The surface to be covered, on a STAS domain-containing protein from Lebetimonas, is a patch of helices and loops where leucines and isoleucines lie beside a serine, exposed backbone and an acidic edge. Our binder is a nanobody. All structures and outcomes here are computed, so experiments might tell a different story.

Target sequence: MEVKVHNNTITIKGNITTIADAEQIINILHSINDKDIIIIKILESFALPSSIIGELLKLHDMGKKIVLEVRDPVLYELIDDLNLTKTFSVKRI

Starting nanobody: QVQLQESGGGLVQAGGSLRLSCAASRSLDGIYELNWYRQPPGMQRELVATIFKRGSTIYADSVKGRFTISRDRARNTVYLQMNSLKPEDTGVYYCNAVEIRPGRRSIENYWGQGTQVTVSS

The predicted pose of the binder on its target:
Amino acid sequence: MEVKVHNNTITIKGNITTIADAEQIINILHSINDKDIIIIKILESFALPSSIIGELLKLHDMGKKIVLEVRDPVLYELIDDLNLTKTFSVKRI
Amino acid sequence: QVQLQESGGGLVQAGGSLRLSCAASRSLDGIYELNWYRQPPGMQRELVATIFKRGSTIYADSVKGRFTISRDRARNTVYLQMNSLKPEDTGVYYCNAVEIRPGRRSIENYWGQGTQVTVSS
């Protein structure tokens, strides 16, 4: 897994497969918590660990606007199954 | 509440196979993800495999091609088929179920007690 941060945008390449991977992403989210809008681009992963979903929900409840950009249609369907596409302002890329 | 119980661990020679089972106390239909974790001796617990509600799967790179996660919806059971086992696969294997409740915006984790897998060289 490779993660890059530019301003308010987090770009995730590869699969999220370990607790350490999820913790890395969560730590990055905390490092940009001064932004009102957070954009997360998920380029290759077809799934998203629930720990990251939980952190995004927490940020949303704090008043942040979350924009989740998803390439893989299977991941989109998983997020849609949770009724979170509006909450995370999901965009298909 | 979901109660989880693992079984199927044991001692096996390198190159061998084991099938782990995780029986749930109720239907798993509302569960977002079902996971197998393992804790090698003296190490942190690590994710091994995930099966999501819609049936997609992910694997740790170290087990990809050797391990298969699956579920039997009728028996409320999750399986981990472990083939071509290596000594580094030794550890306690835990079943984990994750429920996401959108209305409450909460995530619930359920864990089993673990089952020991020992792979001898």
């Amino acid at each position: 897994m490779e993660v890059k941060v530019h301003n308010n945008t987090i770009t995730i390449k590869g699969n999220i497969t370990t607790i350490a991977d999820a913790e890395q992403i969560i730590n990055i989210l905390h490092s940009i918590n001064d932004k009102d809008i957070i954009i997360i681009k998920i380029l290759e992963s077809f799934a998203l660990p629930s720990s990251i979903i939980g952190e995004l929900l927490k940020l949303h409840d704090m008043g942040k606007k979350i924009v989740l950009e998803v390439r893989d249609p299977v991941l989109y369907e998983l997020i849609d199954d949770l009724n979170l596409t509006k909450t995370f302002s999901v965009k298909r890329i | 509440q979901v109660q989880l119980q693992e079984s199927g661990g044991g001692l096996v020679q390198a190159g061998g196979s084991l099938r782990l089972s995780c029986a749930a106390s109720r239907s798993l239909d509302g569960i977002y993800e079902l996971n197998w974790y393992r804790q090698p001796p003296g190490m942190q617990r690590e994710l091994v495999a995930t099966i999501f509600k819609r049936g997609s799967t992910i694997y740790a790179d170290s087990v990809k091609g050797r391990f298969t996660i699956s579920r039997d919806r009728a028996r409320n059971t999750v399986y981990l088929q472990m083939n071509s086992l290596k000594p580094e696969d030794t550890g306690v294997y835990y079943c984990n179920a994750v429920e996401i409740r959108p209305g409450r915006r909460s995530i619930e984790n359920y864990w089993g007690q673990g089952t020991q897998v020992t792979v001898s060289s």

Numbering runs sequentially along each chain, not by an antibody scheme. In the binder's first recognition loop, CDR1, Tyr32 hydrogen-bonds to the backbone of target Leu48 and rests against Ser50, Ile53, Leu78 and Leu82. Its neighbour Glu33 hydrogen-bonds to both the backbone and the side chain of target Ser50. CDR2 reaches target Phe46 and Asp81, while CDR3 lies over target Ile53 and Gly54. Each round builds on the best design so far, and only improvements are carried forward.

Can you say whether Tyr32→Lys/Arg54→Tyr/Ile100→Phe raises binding?

Result: It doesn't; predicted binding falls sharply. The nanobody can no longer be placed reliably, so we have only the old contacts to reason from. Lysine would bring a charge to the hydrophobic site of Tyr32, tyrosine cannot keep Arg54's salt bridge to target Asp81, and phenylalanine adds bulk where Ile100 meets target Ile53 and Leu82. Any of these could contribute.

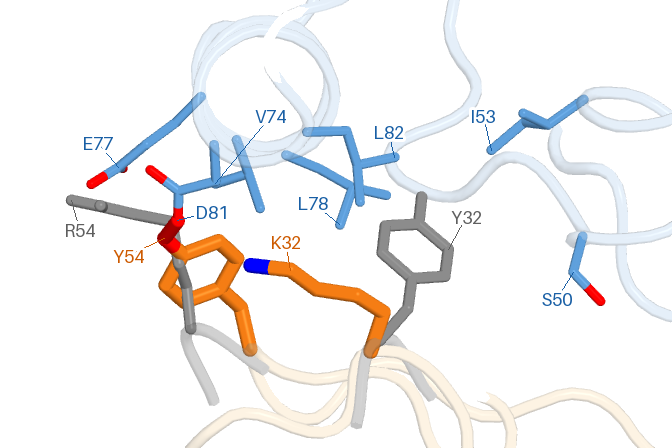
Tyr32→Lys/Arg54→Tyr near target Ser50, Leu78 and Asp81, with old side chains gray, new ones orange and target residues blue. These views use one predicted model apiece and draw its polar contacts as dashes; the text counts only contacts that most of the models share.

In which direction does Ile58→Leu push binding?

Result: Upward, in the prediction, and we keep it. Isoleucine lies against target Phe46, whereas leucine, which branches one carbon farther out, meets target Thr17 and Thr18. The whole binder shifts: Phe52, Pro102 and Ile107 gain contacts with target Pro49, Asn83 and Ile53 respectively, while Tyr37, Arg54 and Val98 give some up. The benefit may come from this reseating as much as from the leucine's own contacts.

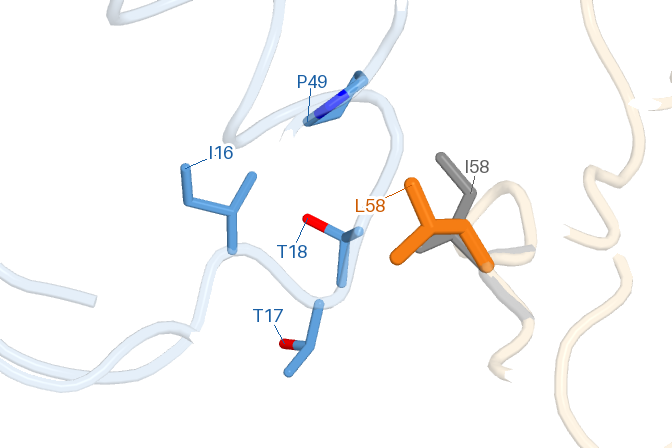
Ile58→Leu near target Ile16, Thr17 and Thr18, with the old binder laid onto the new pose.

Does Tyr32→Ile/Arg54→Asn/Tyr59→Thr weaken or strengthen binding?

Result: It greatly weakens predicted binding. Ile32 still touches target Ser50 and Leu82 but loses Ile53, Leu78 and the bond to Leu48. Asn54 trades the salt bridge with target Asp81 for a hydrogen bond to the Phe46 backbone, and binder position 59 remains peripheral. The lost tyrosine is a plausible cause, though this round does not isolate it.

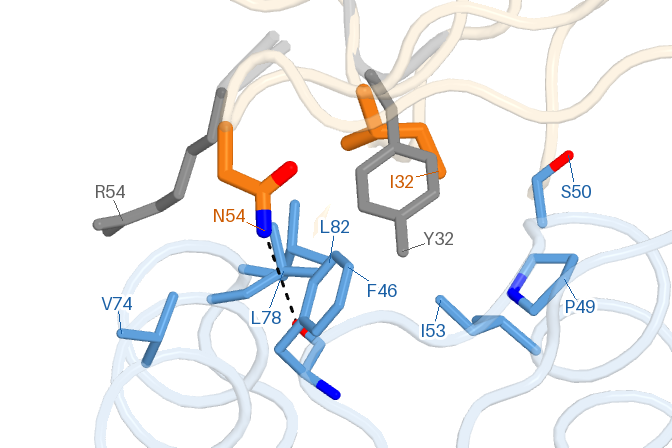
Tyr32→Ile/Arg54→Asn near target Phe46, Ser50, Leu78 and Leu82.

Should we consider Phe52→Leu/Glu99→Ile/Arg105→Leu a downgrade from the best design so far?

Result: No, it is a predicted upgrade, and all three mutations stay. Arg105 by now only grazes the target, whereas Leu105 settles against target Leu57 and Thr87, suggesting that a nonpolar side chain suits this spot. Leu52 keeps target Ala47 but gives up Leu48 and Pro49. Binder position 99 has no lasting contact in either form, and we cannot divide the credit among the three.

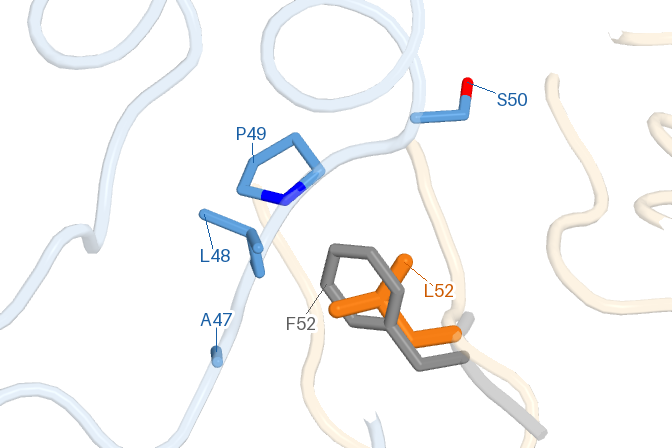
Phe52→Leu beside target Ala47, Leu48, Pro49 and Ser50.

Would adopting Tyr32→Val improve our binder?

Result: No, it is a large predicted setback, and no dependable binding arrangement emerges. This single mutation shows how much the tyrosine matters. Valine has no hydroxyl to offer the backbone of target Leu48, and is probably too short to fill the space among target Ile53, Leu78 and Leu82.

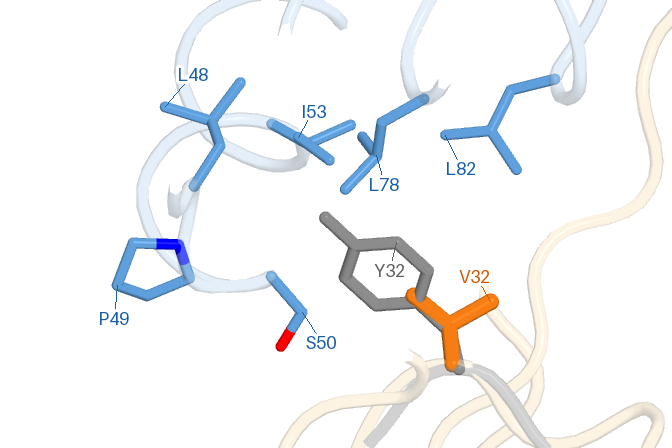
Tyr32→Val laid onto the earlier pose, near target Leu48, Ile53, Leu78 and Leu82.

Does Tyr32→Leu raise binding?

Result: It doesn't; computed binding drops steeply. The nanobody sits differently, and of the tyrosine's partners Leu32 retains only target Leu82. Hydrophobic character alone apparently cannot replace a long, flat ring tipped with a hydrogen-bond donor.

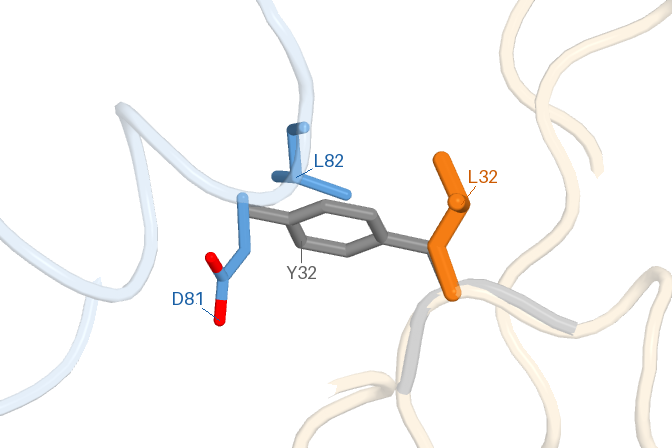
Tyr32→Leu near target Asp81 and Leu82, with the old binder laid onto the new pose.

Which way does Ser56→Gly move binding?

Result: Downward, as modelled. Serine brushes target Phe46 and Ala47, and glycine only Phe46. Binder Leu58 and Ile107 actually gain contacts, so the contacts do not readily explain the loss. Glycine may make CDR2 more flexible and costlier to hold in place.

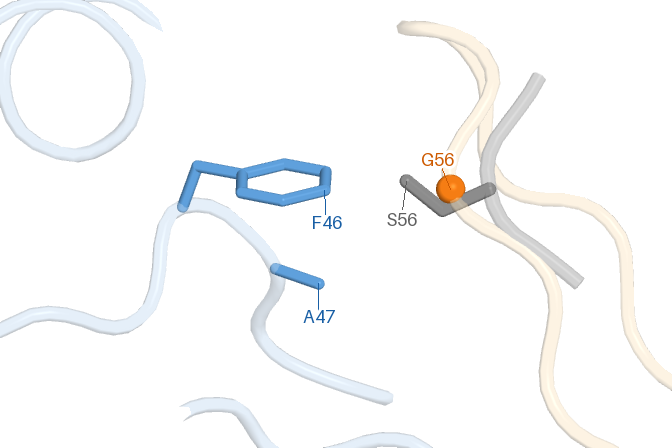
Ser56→Gly beside target Phe46 and Ala47.

Is binding weaker or stronger with Tyr32→Leu/Glu33→His/Pro102→Asn?

Result: It is predicted to be much weaker, and the binder's placement is uncertain. Leu32 has already proved damaging alone. Replacing Glu33, which bonds to target Ser50, and Pro102, which rests on target Leu82 and Asn83, may add to the harm, but this round cannot tell us.

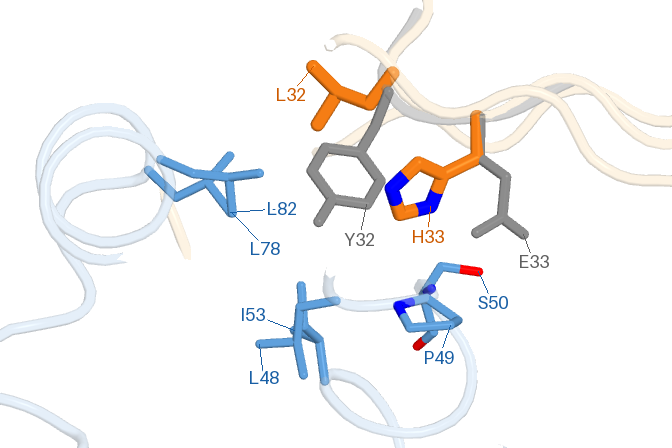
Tyr32→Leu/Glu33→His laid onto the earlier pose, near target Leu48, Ser50 and Leu82.

Should Glu33→Gly/Tyr59→Ser/Leu105→Val count as a downgrade?

Result: Yes, a severe one in the prediction, with no trustworthy pose even though Tyr32 remains. Glycine removes the side chain that holds target Ser50, and valine shortens the reach toward target Leu57 and Thr87. Tyr59 bonds to target Ile19 backbone to backbone, which serine could in principle also do. That makes the loss of Glu33 a likely, though unproven, cause.

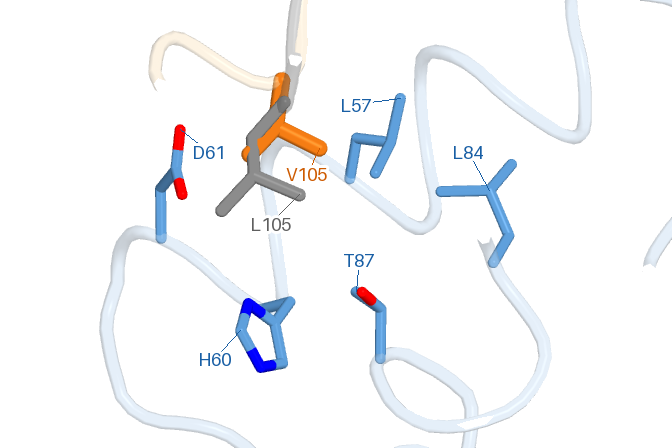
Leu105→Val near target Leu57, His60 and Thr87.

Would swapping the best design so far for Asp29→Ser/Leu34→Val/Lys53→Ile improve binding?

Result: Yes, it is a predicted improvement, and we carry all three forward. The contacts explain little. Binder positions 29 and 34 make no steady contact before or after, the binder's new Ile53 just reaches target Leu78, and Ile107 loses target Gly54. Removing two charges or adjusting the shape of the loops might help indirectly.

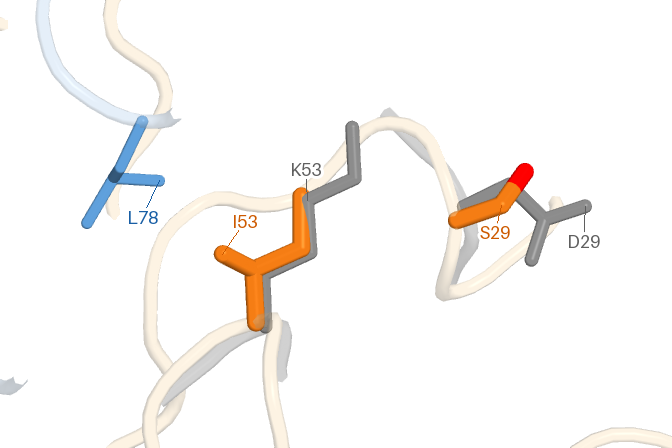
Lys53→Ile/Asp29→Ser with target Leu78.

Can you say whether Tyr32→Trp raises binding?

Result: It doesn't; it lowers predicted binding, though less than valine or leucine does. Tryptophan keeps the hydrogen bond to target Leu48 and the same packing partners, and binder Gly103 even gains a backbone bond to target Leu82. An aromatic donor seems to meet the site's basic needs. The contacts leave the shortfall unexplained, although the larger ring may fit less comfortably.

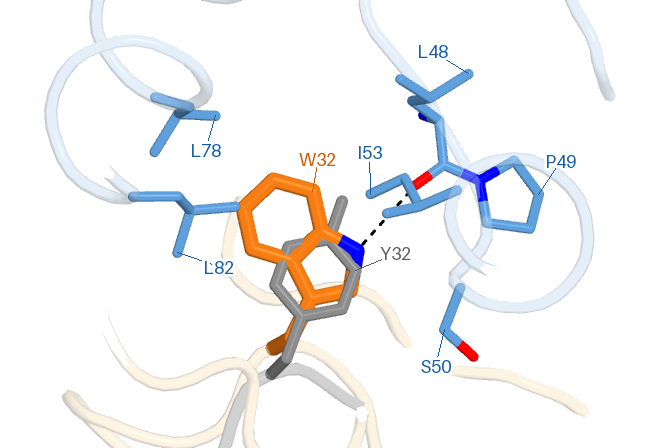
Tyr32→Trp among target Leu48, Ser50, Ile53, Leu78 and Leu82.

In which direction does Leu58→Ala/Tyr59→Trp/Gly103→His push binding?

Result: Far downward, by prediction. Ala58 meets target Phe46 in place of Thr17 and Thr18, and Trp59 lacks the backbone bond to target Ile19. His103 finds no steady partner, while Leu52 loses target Ala47. Together these changes suggest that CDR2 has slipped from its seat.

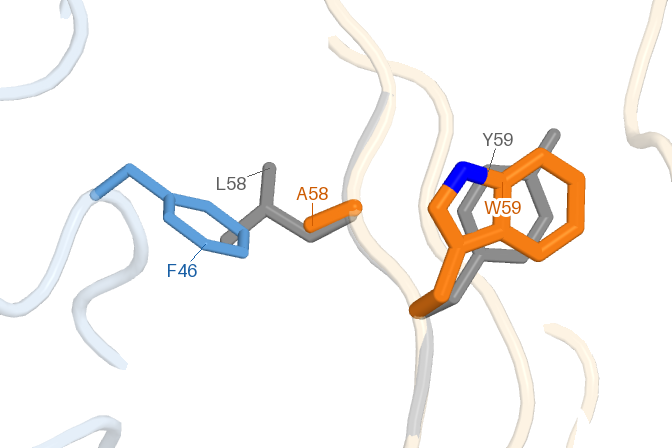
Leu58→Ala/Tyr59→Trp near target Phe46, with the old binder laid onto the new pose.

Does Arg54→Phe/Tyr59→Asp/Ile107→Leu weaken or strengthen binding?

Result: Neither; modelled binding is about steady, so we keep the design we have. Phe54 retains packing against target Val74 and Leu78 without arginine's hydrogen bond or salt bridge. Asp59 preserves the bond to target Ile19, which uses only backbone atoms. Leu107 keeps target Ser50 and exchanges Ile53 and Leu57 for Gly54. The salt bridge looks dispensable, unless the other mutations offset its loss.

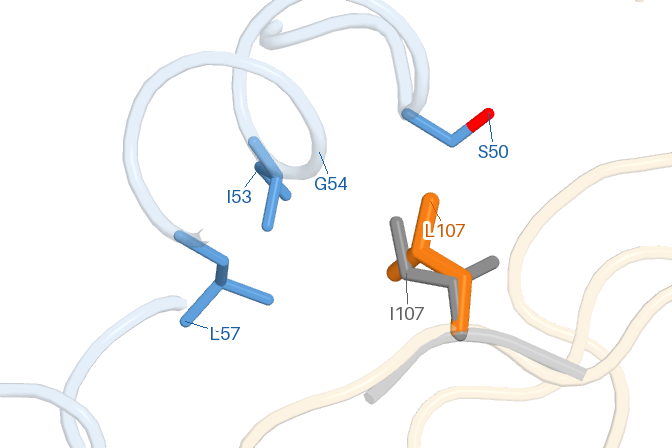
Ile107→Leu near target Ser50, Ile53, Gly54 and Leu57.

Is Ile107→Thr a downgrade from the best design so far?

Result: No, it is essentially a lateral move in predicted binding, and isoleucine stays. Ile107 lies against target Ser50, Ile53 and Leu57, while the smaller, more polar threonine only skims Gly54 and Leu57. A visible contact, it seems, need not contribute much.

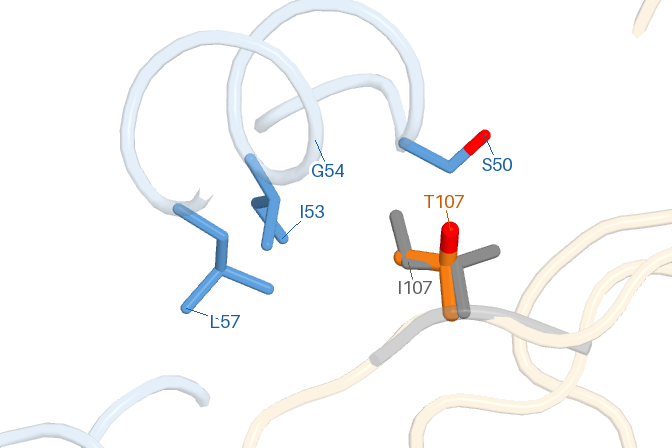
Ile107→Thr near target Ser50, Ile53, Gly54 and Leu57.

Would switching to Glu33→Asn/Leu52→Ile/Ile100→Leu give us a better binder?

Result: No, it is a major predicted setback, leaving no reliable pose to inspect. Asparagine is shorter than glutamate and uncharged, so it may fail to hold target Ser50. The other mutations move side-chain branches beside target Ala47, Ile53 and Leu82, which could also disturb the fit.

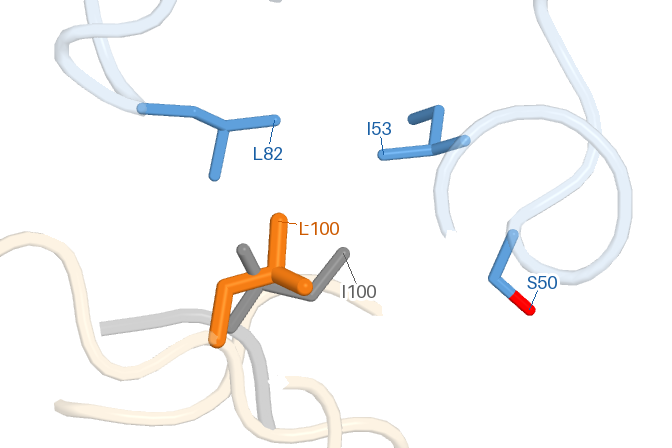
Ile100→Leu near target Ser50, Ile53 and Leu82.

Does Tyr32→Asn/Arg54→Lys/Ile100→Ser raise binding?

Result: It doesn't; expected binding is far lower. In an altered pose, Asn32 and Ser100 hydrogen-bond to the backbones of target Asp81 and Leu82 respectively, but both lose target Ile53. Lys54 gives up target Val74 and Leu78 and scarcely reaches Asp81. The new polar bonds apparently cannot repay the loss of so much hydrophobic packing and of the original bonds.

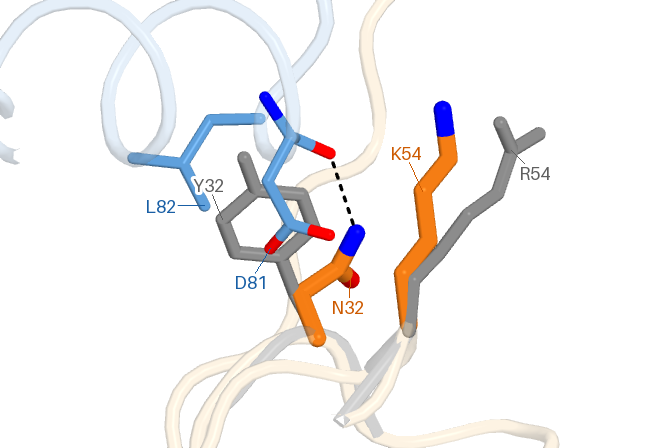
Tyr32→Asn/Arg54→Lys near target Asp81 and Leu82, with the old binder laid onto the new pose.

Where does Tyr32→Arg/Ile53→Met/Ser56→Pro take binding?

Result: Steeply downward, as computed. Arg32 keeps only target Leu82, probably because its charge suits the hydrophobic site poorly. Binder Met53 has no stable contact, and Arg54 loses its packing against target Val74. Pro56 sits more closely on target Phe46 and Ala47 than serine does, but any benefit is hidden in the overall loss.

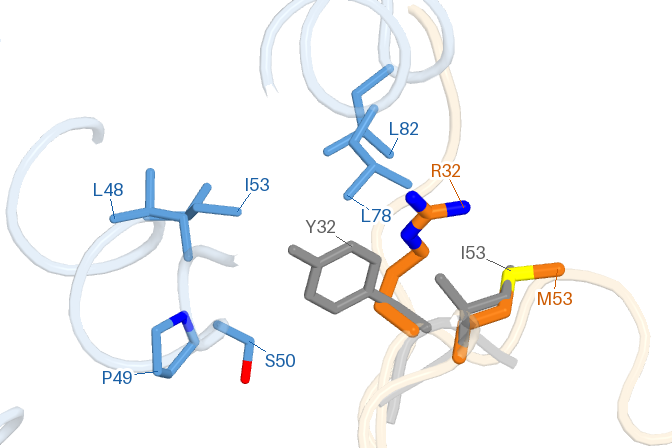
Binder mutations Tyr32→Arg/Ile53→Met near target Leu48, Leu78 and Leu82.

Does Gly103→Asp/Leu105→Ile/Ile107→Tyr weaken or strengthen binding?

Result: It weakens predicted binding. Asp103 makes no lasting contact, and Ile105 only grazes target Leu57 and Thr87, where leucine sits snugly. Tyr107 adds hydrogen bonds to target Ser50 but leaves Ile53 and Leu57. Looser coverage of target Leu57 may outweigh the added bonds.

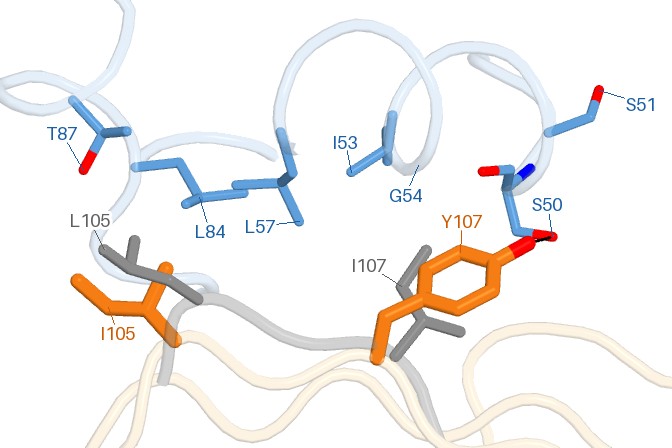
Ile107→Tyr/Leu105→Ile near target Ser50, Gly54, Leu57 and Thr87.

The best design overall carries Asp29→Ser/Leu34→Val/Phe52→Leu/Lys53→Ile/Ile58→Leu/Glu99→Ile/Arg105→Leu. It is predicted to bind far better than the starting nanobody, with a confidently modelled interface.

Final sequence: QVQLQESGGGLVQAGGSLRLSCAASRSLSGIYEVNWYRQPPGMQRELVATILIRGSTLYADSVKGRFTISRDRARNTVYLQMNSLKPEDTGVYYCNAVIIRPGRLSIENYWGQGTQVTVSS

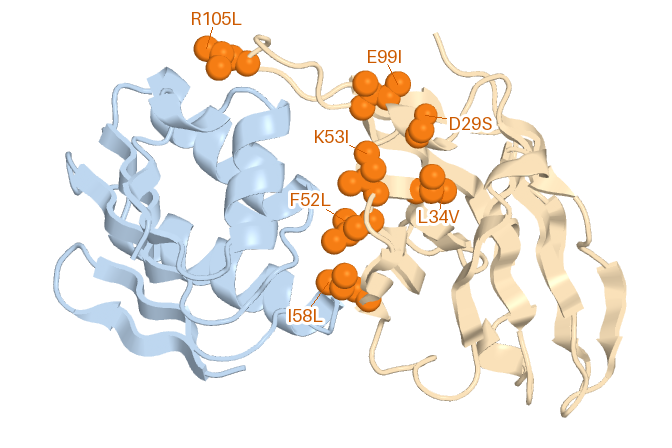
The final complex, with the target pale blue, the binder pale orange and side chains that differ from the start as orange spheres.

What, then, does this target want? Above all, the predictions favor tyrosine at binder position 32, with its ring among target Ile53, Leu78 and Leu82 and a hydrogen bond to the Leu48 backbone. Tryptophan is a poorer substitute, and every variant with a nonaromatic residue there fares far worse. They also appear to favor Glu33 against target Ser50: every variant lacking it loses a reliable pose, although it is never changed alone.

Around that core, the predictions favor leucine over isoleucine at binder position 58, against target Thr17 and Thr18, with the backbone of binder residue 59 free to pair with target Ile19. Nonpolar side chains also seem to suit binder position 105 on target Leu57, position 100 on target Ile53 and Leu82, and position 52 on target Ala47, though that evidence comes from combined mutations. There is more latitude at binder position 107, and perhaps at 54 if it still covers target Val74 and Leu78. The predictions argue against glycine at binder position 56, and against giving up the central hydrophobic packing for new hydrogen bonds.